Student: The target is a pentapeptide repeat-containing protein from Pseudoclavibacter.

Target sequence: MSAADRKTLRERWTSAELSSLRTQLSRLSSVVPGPHRLTPSWHDASAGTTDLRELQAGSLGIAIAHLELSNVDASGLVGGLSISKSTLAHCHFDGAKLTAHTRLEGALRACAFTGASIPQASIGPEVSDCTFRDAKLRRLRAIPGTIFSNCAFDGAELSGAEFTNTRFIDCSFTGAKFNAATTFRGCTFVGEAPKFGKATESGTTIEPLAG

Starting nanobody, numbered sequentially: QVQLQESGGGLVQPGGSLRLSCAASGFNFRFYFMYWVRQAPEKGLEWVSTISIFDGDTYYKDSVKGRFTVSRDNAKNTLYLQMNSLKPEDAAQYYCAKYSDSVVVAGPGSVAGLYRGQGTQVTVSS

In silico complex, binder last:
Amino acid sequence: MSAADRKTLRERWTSAELSSLRTQLSRLSSVVPGPHRLTPSWHDASAGTTDLRELQAGSLGIAIAHLELSNVDASGLVGGLSISKSTLAHCHFDGAKLTAHTRLEGALRACAFTGASIPQASIGPEVSDCTFRDAKLRRLRAIPGTIFSNCAFDGAELSGAEFTNTRFIDCSFTGAKFNAATTFRGCTFVGEAPKFGKATESGTTIEPLAG
Amino acid sequence: QVQLQESGGGLVQPGGSLRLSCAASGFNFRFYFMYWVRQAPEKGLEWVSTISIFDGDTYYKDSVKGRFTVSRDNAKNTLYLQMNSLKPEDAAQYYCAKYSDSVVVAGPGSVAGLYRGQGTQVTVSS
């Protein structure tokens, strides 16, 4: 996507559009029956995907809580994001530039974070079929007991990341970057373990893939 | 393919108890919010209870709070509804339900667009 295309998408995000999105998310997180759509003014109901590309969320950010959310394209999101007690399926955050201490807490399935910058994030407890290819995940903290299944961390920057009692089922770490502050404590790898390099690991278990 | 099979319904006196079960297959059960909804004769579908993927993160219609308890066993792919202090107005066909990935957004009290099983009948009579 060209720089001119990104500029056009960003200019859609007026303060009114952002306020409307926050209101829609807040109403939907309540126990209220009714139709369930996120409808920015450019929404195309025939597309099958909710277009939130280049969302300029600011430091206040957006919050997704107590929701089941699917088929949302939030690629290029800039600012704060907090996901809690929610499930996300087929959602995209490619190239997002998130503020420190982002929460990605819930179940993430078939979500993409390719090239995203997510410093000091928390994640888990369920993450499957997600890609973090080339993501900047410095000081990522997985909630202890988190299960990653069929996730790609290829080329991810994981300096200072902390994994405690974490299971990695059929995950890929090709070219992932660790440093001495990266820790794997009590982790299980079903399939192949990463090349730990400078990372500190203790109590590692490696199990074969079920066959 | 997704299958939801409810059981445990029956006839009970007012004040009695029933435990409903829902056996799930064909999807990764632990990744989905699970719902109980019900339908009485000549009435629309009514939301009863929801449980998220987190233990203890449960939601109830006001009229059943304190009487009904939703729970799940992810190892057995099974959803449960314990119904105590049953009243005549609780009589209905009860359905276990979930959203498909084609639903863009859903909150815990949602009923529109739910995929549900065949249901199990709960009858409360004096």
């Amino acid at each position: 996507m060209s720089a001119a295309d990104r500029k056009t998408l960003r200019e859609r995000w007026t303060s009114a559009e952002l306020s409307s999105l926050r209101t829609q998310l807040s109403r939907l997180s309540s126990v209220v029956p009714g139709p369930h759509r996120l409808t920015p003014s450019w929404h195309d109901a025939s597309a099958g995907t909710t277009d939130l590309r280049e969302l300029q969320a600011g430091s206040l950010g957006i919050a997704i809580a107590h929701l089941e959310l699917s088929n949302v394209d939030a690629s290029g999101l800039v600012g704060g994001l907090s996901i809690s007690k929610s499930t996300l399926a087929h959602c995209h955050f490619d190239g997002a530039k998130l503020t420190a201490h982002t929460r990605l807490e819930g179940a993430l399935r078939a979500c993409a974070f390719t090239g995203a910058s997510i410093p000091q994030a928390s994640i888990g407890p369920e993450v499957s079929d997600c890609t973090f290819r080339d993501a900047k995940l410095r000081r990522l903290r997985a909630i202890p007991g988190t299960i990653f299944s069929n996730c790609a961390f290829d080329g991810a920057e994981l300096s200072g990341a902390e994994f405690t009692n974490t299971r990695f089922i059929d995950c890929s770490f090709t070219g992932a970057k660790f440093n001495a502050a990266t820790t794997f404590r009590g982790c299980t790898f079903v399939g192949e373990a990463p090349k730990f390099g400078k990372a500190t690991e203790s109590g590692t278990t490696i199990e074969p893939l079920a066959g | 393919q997704v299958q939801l099979q409810e059981s445990g319904g029956g006839l009970v006196q007012p004040g009695g108890s029933l435990r409903l079960s829902c056996a799930a297959s064909g999807f990764n059960f632990r990744f989905y919010f699970m719902y109980w909804v019900r339908q009485a004769p000549e009435k629309g579908l009514e939301w009863v209870s929801t449980i998220s993927i987190f233990d203890g993160d449960t939601y109830y219609k006001d009229s059943v709070k304190g009487r009904f308890t939703v729970s799940r066993d992810n190892a057995k792919n099974t959803l449960y509804l314990q119904m105590n202090s049953l009243k005549p107005e609780d009589a209905a066909q009860y359905y276990c339900a979930k959203y498909s990935d084609s639903v863009v957004v859903a909150g815990p009290g949602s009923v529109a667009g739910l995929y549900r099983g065949q249901g199990t009948q709960v009858t409360v009579s004096s």

All structures and effects on binding here are computed predictions, not laboratory measurements.

What happens in the first step, with the binder's Asp57 to Gln and Tyr59 to Gln?

Tutor: Predicted affinity falls sharply. Tyr59 lies against the target's Val31 and hydrogen-bonds to its His66, while Asp57 only grazes target His66 and Lys85. Losing the ring may matter, but the variant cannot be placed reliably, and neither substitution is isolated.

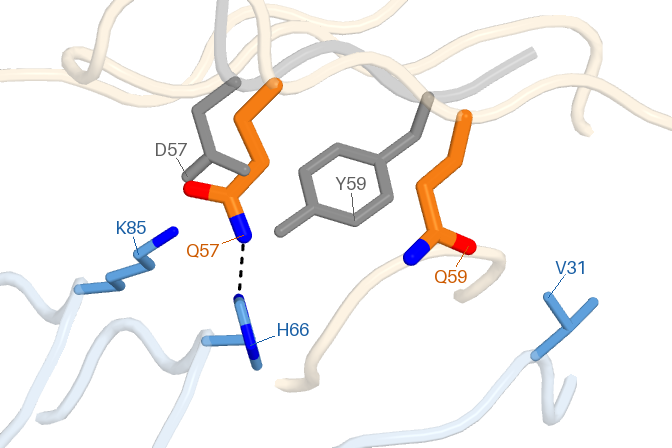
Tyr59 to Gln and Asp57 to Gln, with old side chains gray, new ones orange, and target Val31, His66 and Lys85 blue. Throughout, dashed lines are the polar contacts of just the one model drawn; some don't hold up in repeat predictions, and the text doesn't count them.

Student: What about Phe31 to Asn with Asp57 to Gly?

Tutor: This is expected to be a much weaker binder. Phe31 rests on target Ala107, Arg109, Glu126 and Ser128, a surface that the smaller, polar asparagine probably covers poorly. No dependable structure emerges to confirm that.

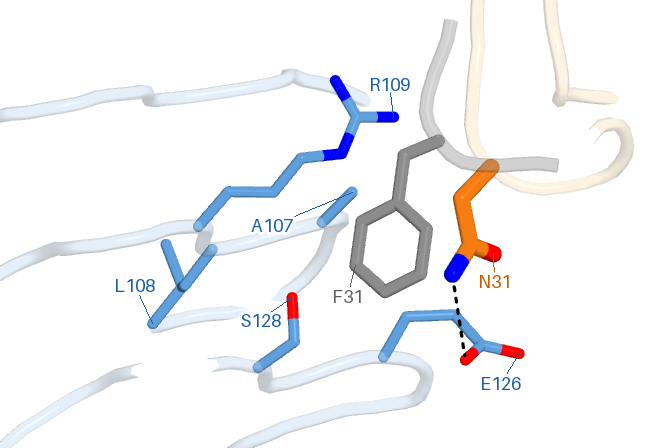
Phe31 to Asn beside target Ala107, Arg109 and Glu126.

Student: And Ala106 to Val with Gly107 to Arg?

Tutor: Computed binding goes far down. In the binder's CDR3 loop, Ala106 pairs backbone to backbone with target Glu68, and Gly107 brushes target Leu28, His66 and Leu67. Extra bulk might disrupt that pairing, though the new arrangement is uncertain.

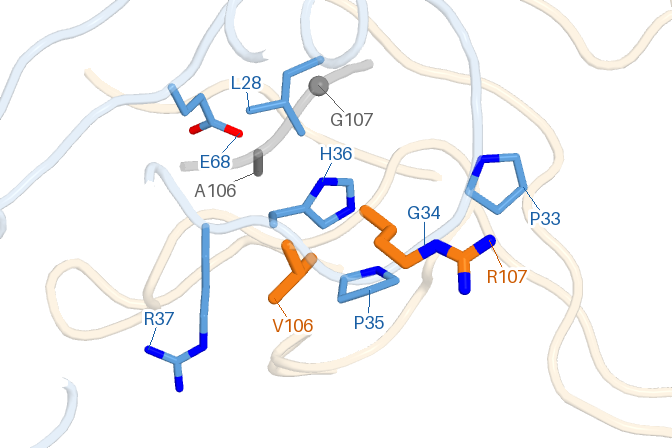
Ala106 to Val and Gly107 to Arg, laid onto the earlier pose near target Leu28, His36 and Glu68.

Student: Phe33 to Arg with Tyr59 to Asp?

Tutor: By the model, this is far less likely to bind. Phe33 nestles among target His66, Leu67, Glu68 and Thr87, and Tyr59 covers target Val31. Charged groups plausibly replace these rings poorly, and no clear binding mode remains.

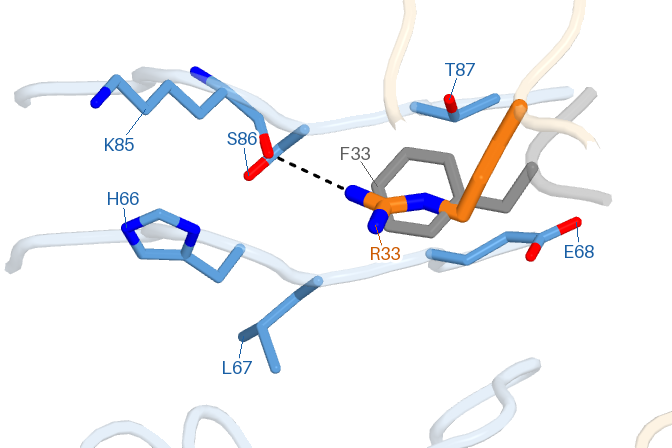
Phe33 to Arg among target His66, Leu67, Glu68 and Thr87.

Student: How about Val105 to Asn with Gly107 to Arg?

Tutor: Predicted affinity falls. Val105 makes hydrophobic contact with target Leu28 and Leu69, whereas Asn105 merely skims target Thr50, and Arg107 target Arg37. The binder shifts, gaining contacts with target Ser30 and Val32 but losing backbone pairing with target Glu68 and Ser70, which may explain the drop.

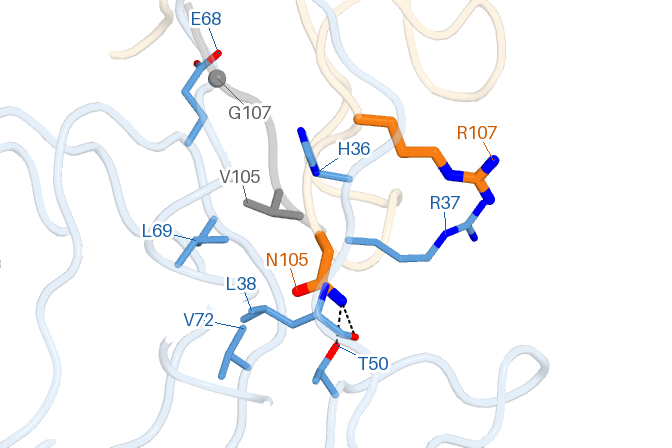
Val105 to Asn and Gly107 to Arg near target Arg37, Thr50 and Leu69.

Student: Phe31 to Tyr with Gly107 to His?

Tutor: The pair is expected to reduce affinity greatly. It adds a hydroxyl to the ring lying on target Arg109, and a ring where glycine approaches target Leu67. Either could crowd the interface, but the complex is too uncertain to tell.

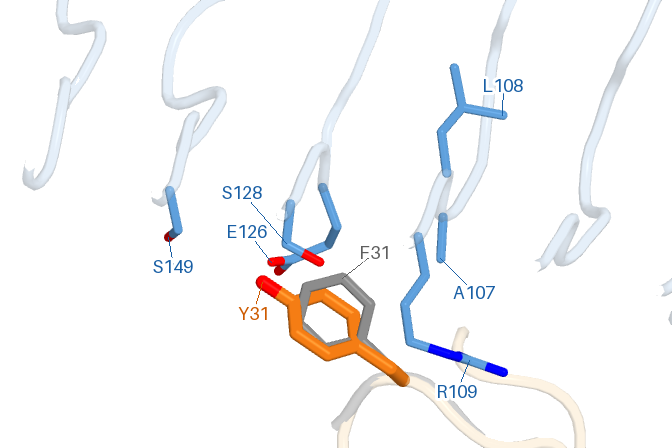
Phe31 to Tyr beside target Ala107, Arg109 and Glu126.

Student: What does Ile53 to Ser do alone?

Tutor: Computed binding goes down. Serine trades isoleucine's contact with target Ala107 for a hydrogen bond to target Thr87, and binder Asp57 gains a salt bridge to target Lys85. These polar gains apparently fail to repay the lost nonpolar surface. The starting design remains the current lead.

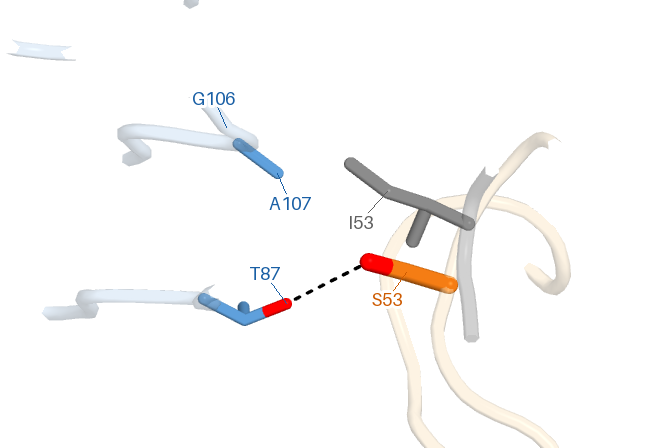
Ile53 to Ser near target Thr87, Gly106 and Ala107.

Student: And Ala106 to Ser?

Tutor: Predicted affinity rises, making this the current lead. Serine keeps the backbone bond to target Glu68. The binder's Phe54, Tyr59 and Tyr99 gain packing against target Ser86, His66 and Glu68 respectively, while its Phe31, Ile53 and Phe54 ease away from target Glu126, Ala107 and Pro125. Serine adds no contact itself, so the benefit may come from this resettling.

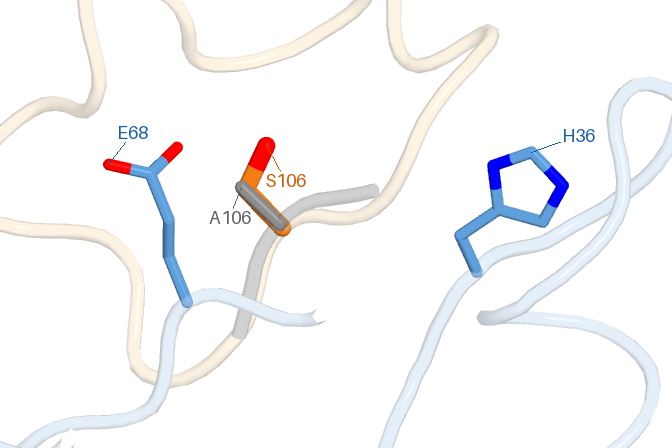
Ala106 to Ser beside target His36 and Glu68.

Student: With Ser106 carried forward, what about Gly107 to Thr?

Tutor: The result is expected to be a far weaker binder. Threonine finds no lasting partner, and the binder shifts, pulling its Phe33 off target His66 and its Trp47 off target Val31. The loop may need glycine's small size or backbone freedom.

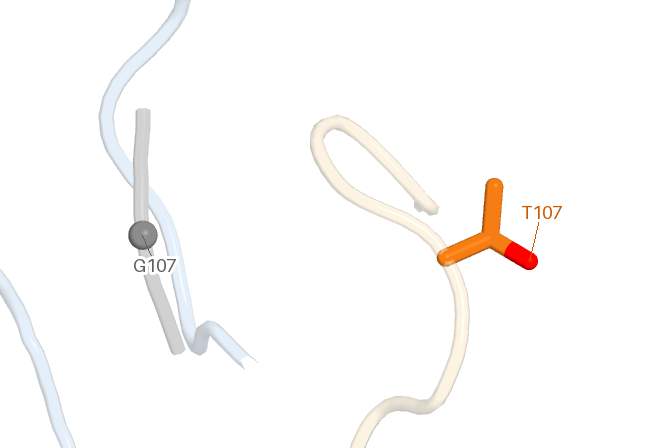
Gly107 to Thr, with the old binder laid onto the new pose and no target residue close enough to draw.

Student: Asp57 to Thr?

Tutor: Computed binding goes down steeply. In the current lead, Asp57 hydrogen-bonds to target His66, which threonine hardly reaches. Packing against target Ser86 and Thr87 also goes, despite gains at target Pro125 and Glu126, suggesting that the carboxylate helps seat the binder.

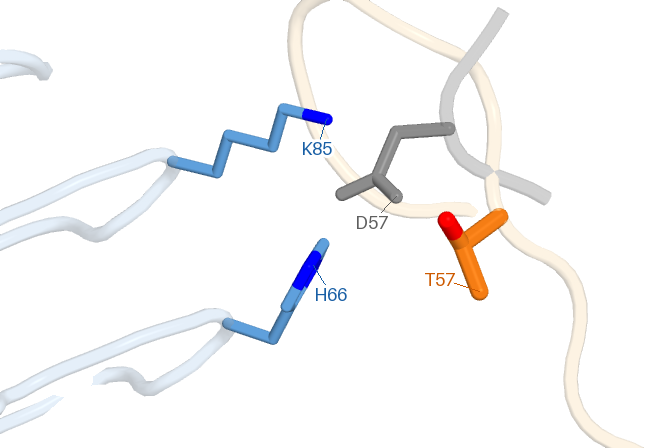
Asp57 to Thr beside target His66 and Lys85.

Student: What comes of Phe31 to Ile with Phe33 to Tyr?

Tutor: Predicted affinity falls a long way. Phe31 now only skims target Thr87 and Glu126, but Phe33 still fits against target His66, Leu67, Glu68 and Thr87. An added hydroxyl may not suit that site, though without a trustworthy structure neither substitution can be singled out.

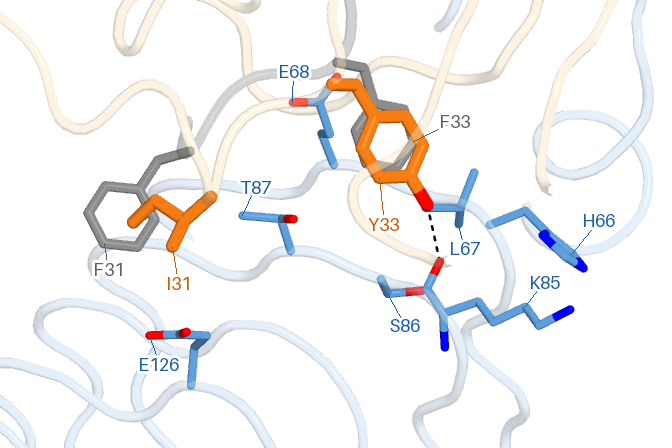
Phe33 to Tyr and Phe31 to Ile near target His66, Glu68, Thr87 and Glu126.

Student: Phe33 to Arg with Tyr35 to Phe?

Tutor: This design is much less likely to bind, by the model, and has no settled placement. It removes both the Phe33 ring and the Tyr35 hydroxyl that bonds to target Glu68. A positive charge near that glutamate seemingly cannot compensate.

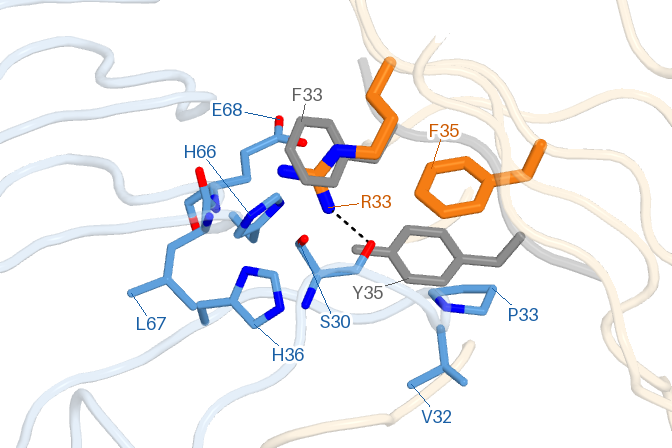
Phe33 to Arg and Tyr35 to Phe near target His66, Leu67 and Glu68.

Student: And Tyr59 to Leu with Pro108 to Gln?

Tutor: This step is expected to reduce affinity severely. Leucine cannot make tyrosine's hydrogen bond to target His66, and glutamine lacks the rigid proline ring that meets target Ser29 and His66. Either loss could matter, but the new contacts are unresolved.

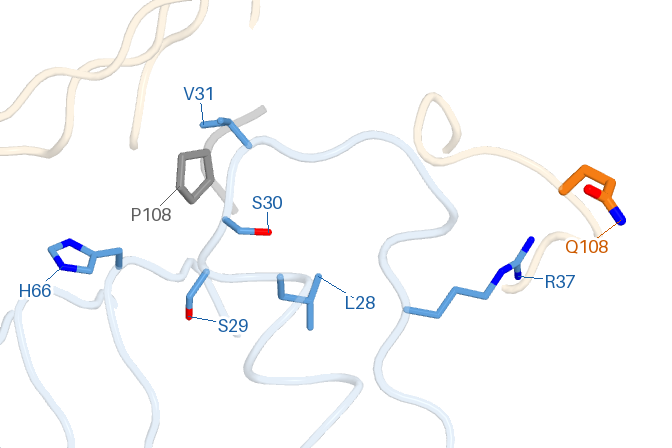
Pro108 to Gln, laid onto the earlier pose near target Ser29, Val31 and His66.

Student: Ser110 to Ile?

Tutor: Computed binding drops sharply. Isoleucine makes fuller contact with target His36, yet binder Phe33 and Ile53 lose their packing against target Thr87, as does Tyr99 against target Glu68. The local gain appears to disturb the wider fit.

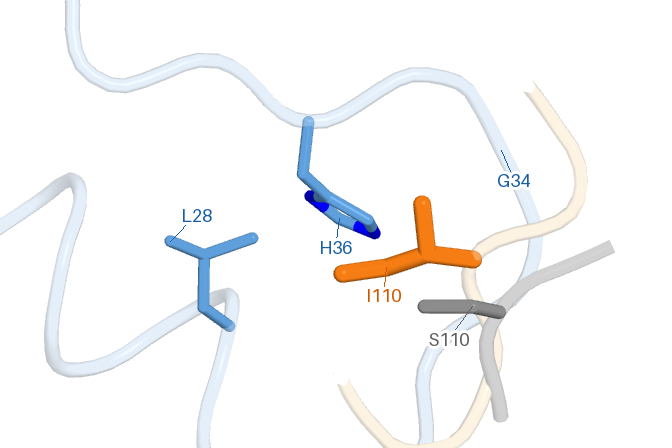
Ser110 to Ile beside target Leu28, Gly34 and His36.

Student: What about Phe54 to Thr?

Tutor: It is expected to be a much weaker binder. Phe54 spreads over target Lys85, Ser86 and Gly106, a patch that threonine is probably too short to cover. The model finds no convincing complex.

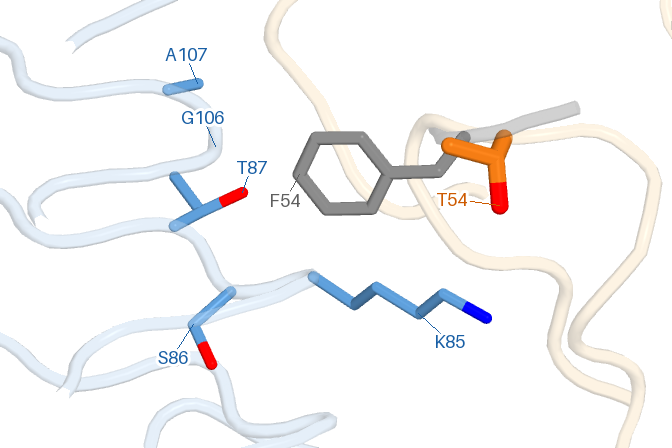
Phe54 to Thr near target Lys85, Ser86 and Gly106.

Student: Gly107 to Met?

Tutor: Predicted affinity falls heavily. Methionine holds no stable contact, and the binder moves, gaining packing at target Val32 and Ala107 but losing some at target Leu67, Glu68 and Thr87. Even a flexible side chain seems hard to accommodate here.

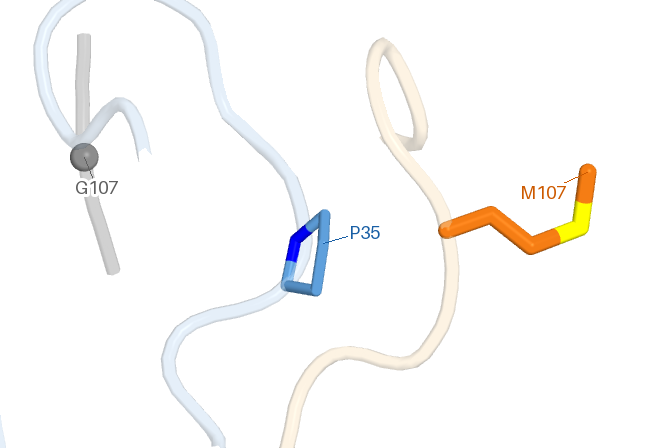
Gly107 to Met near target Pro35, with the old binder laid onto the new pose.

Student: And Arg30 to Phe with Tyr99 to Lys?

Tutor: Computed binding goes up, and this becomes the current lead. Phe30 gives up arginine's salt bridge to target Glu126 and scarcely meets it. Lys99 still lies along target Glu68 and hydrogen-bonds to target Ser70, though tyrosine's bond to that serine's backbone is gone. Binder Ser106 gains a further hydrogen bond to Glu68. That bond and lysine's positive charge near the glutamate may help, but neither substitution can take the credit alone.

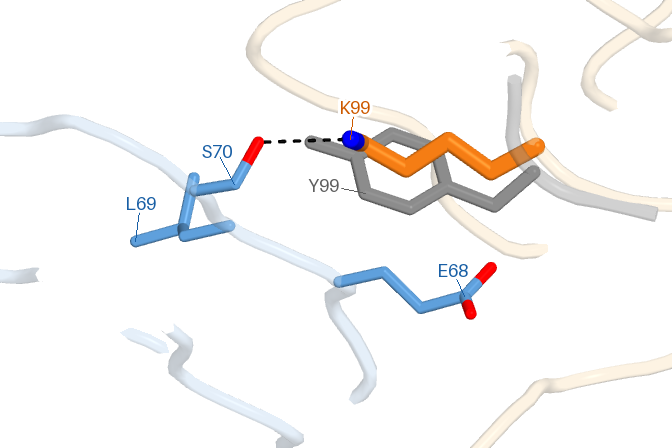
Tyr99 to Lys beside target Glu68, Leu69 and Ser70.

Student: Which design comes out best overall?

Tutor: The one carrying Arg30 to Phe, Tyr99 to Lys and Ala106 to Ser. It is expected to be a far stronger binder than the start, and its interface is predicted with confidence.

Its sequence: QVQLQESGGGLVQPGGSLRLSCAASGFNFFFYFMYWVRQAPEKGLEWVSTISIFDGDTYYKDSVKGRFTVSRDNAKNTLYLQMNSLKPEDAAQYYCAKKSDSVVVSGPGSVAGLYRGQGTQVTVSS

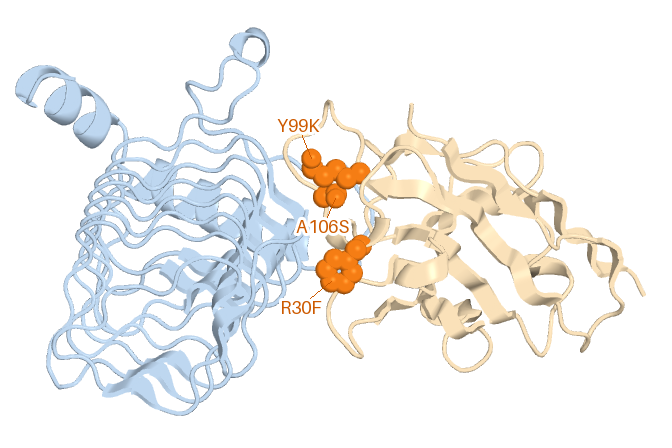
The final complex, with the target pale blue, the binder pale orange and the substituted side chains as orange spheres.

Student: So what does this target want from a binder?

Tutor: The predictions favor a grip on the target's stretch from His66 to Ser70. The binder's Val104 and Ser106 pair with its backbone, while Tyr35, Lys99 and Ser106 offer hydrogen-bonding side chains to target Glu68 and Ser70.

Around that, they favor nonpolar cover: binder Phe33 on target His66, Leu67 and Thr87, Phe54 on target Lys85 and Gly106, Trp47 and Tyr59 on target Val31, and Val105 on target Leu28 and Leu69. Of these, only Phe54 is tested alone. Single substitutions also support keeping the binder's Ile53, Asp57, Gly107 and Ser110.

They disfavor a side chain at binder position 107, hydrophobic bulk at 110, and small or charged replacements for the rings at 33, 54 and 59. A new contact seems to help only when the rest of the interface stays seated.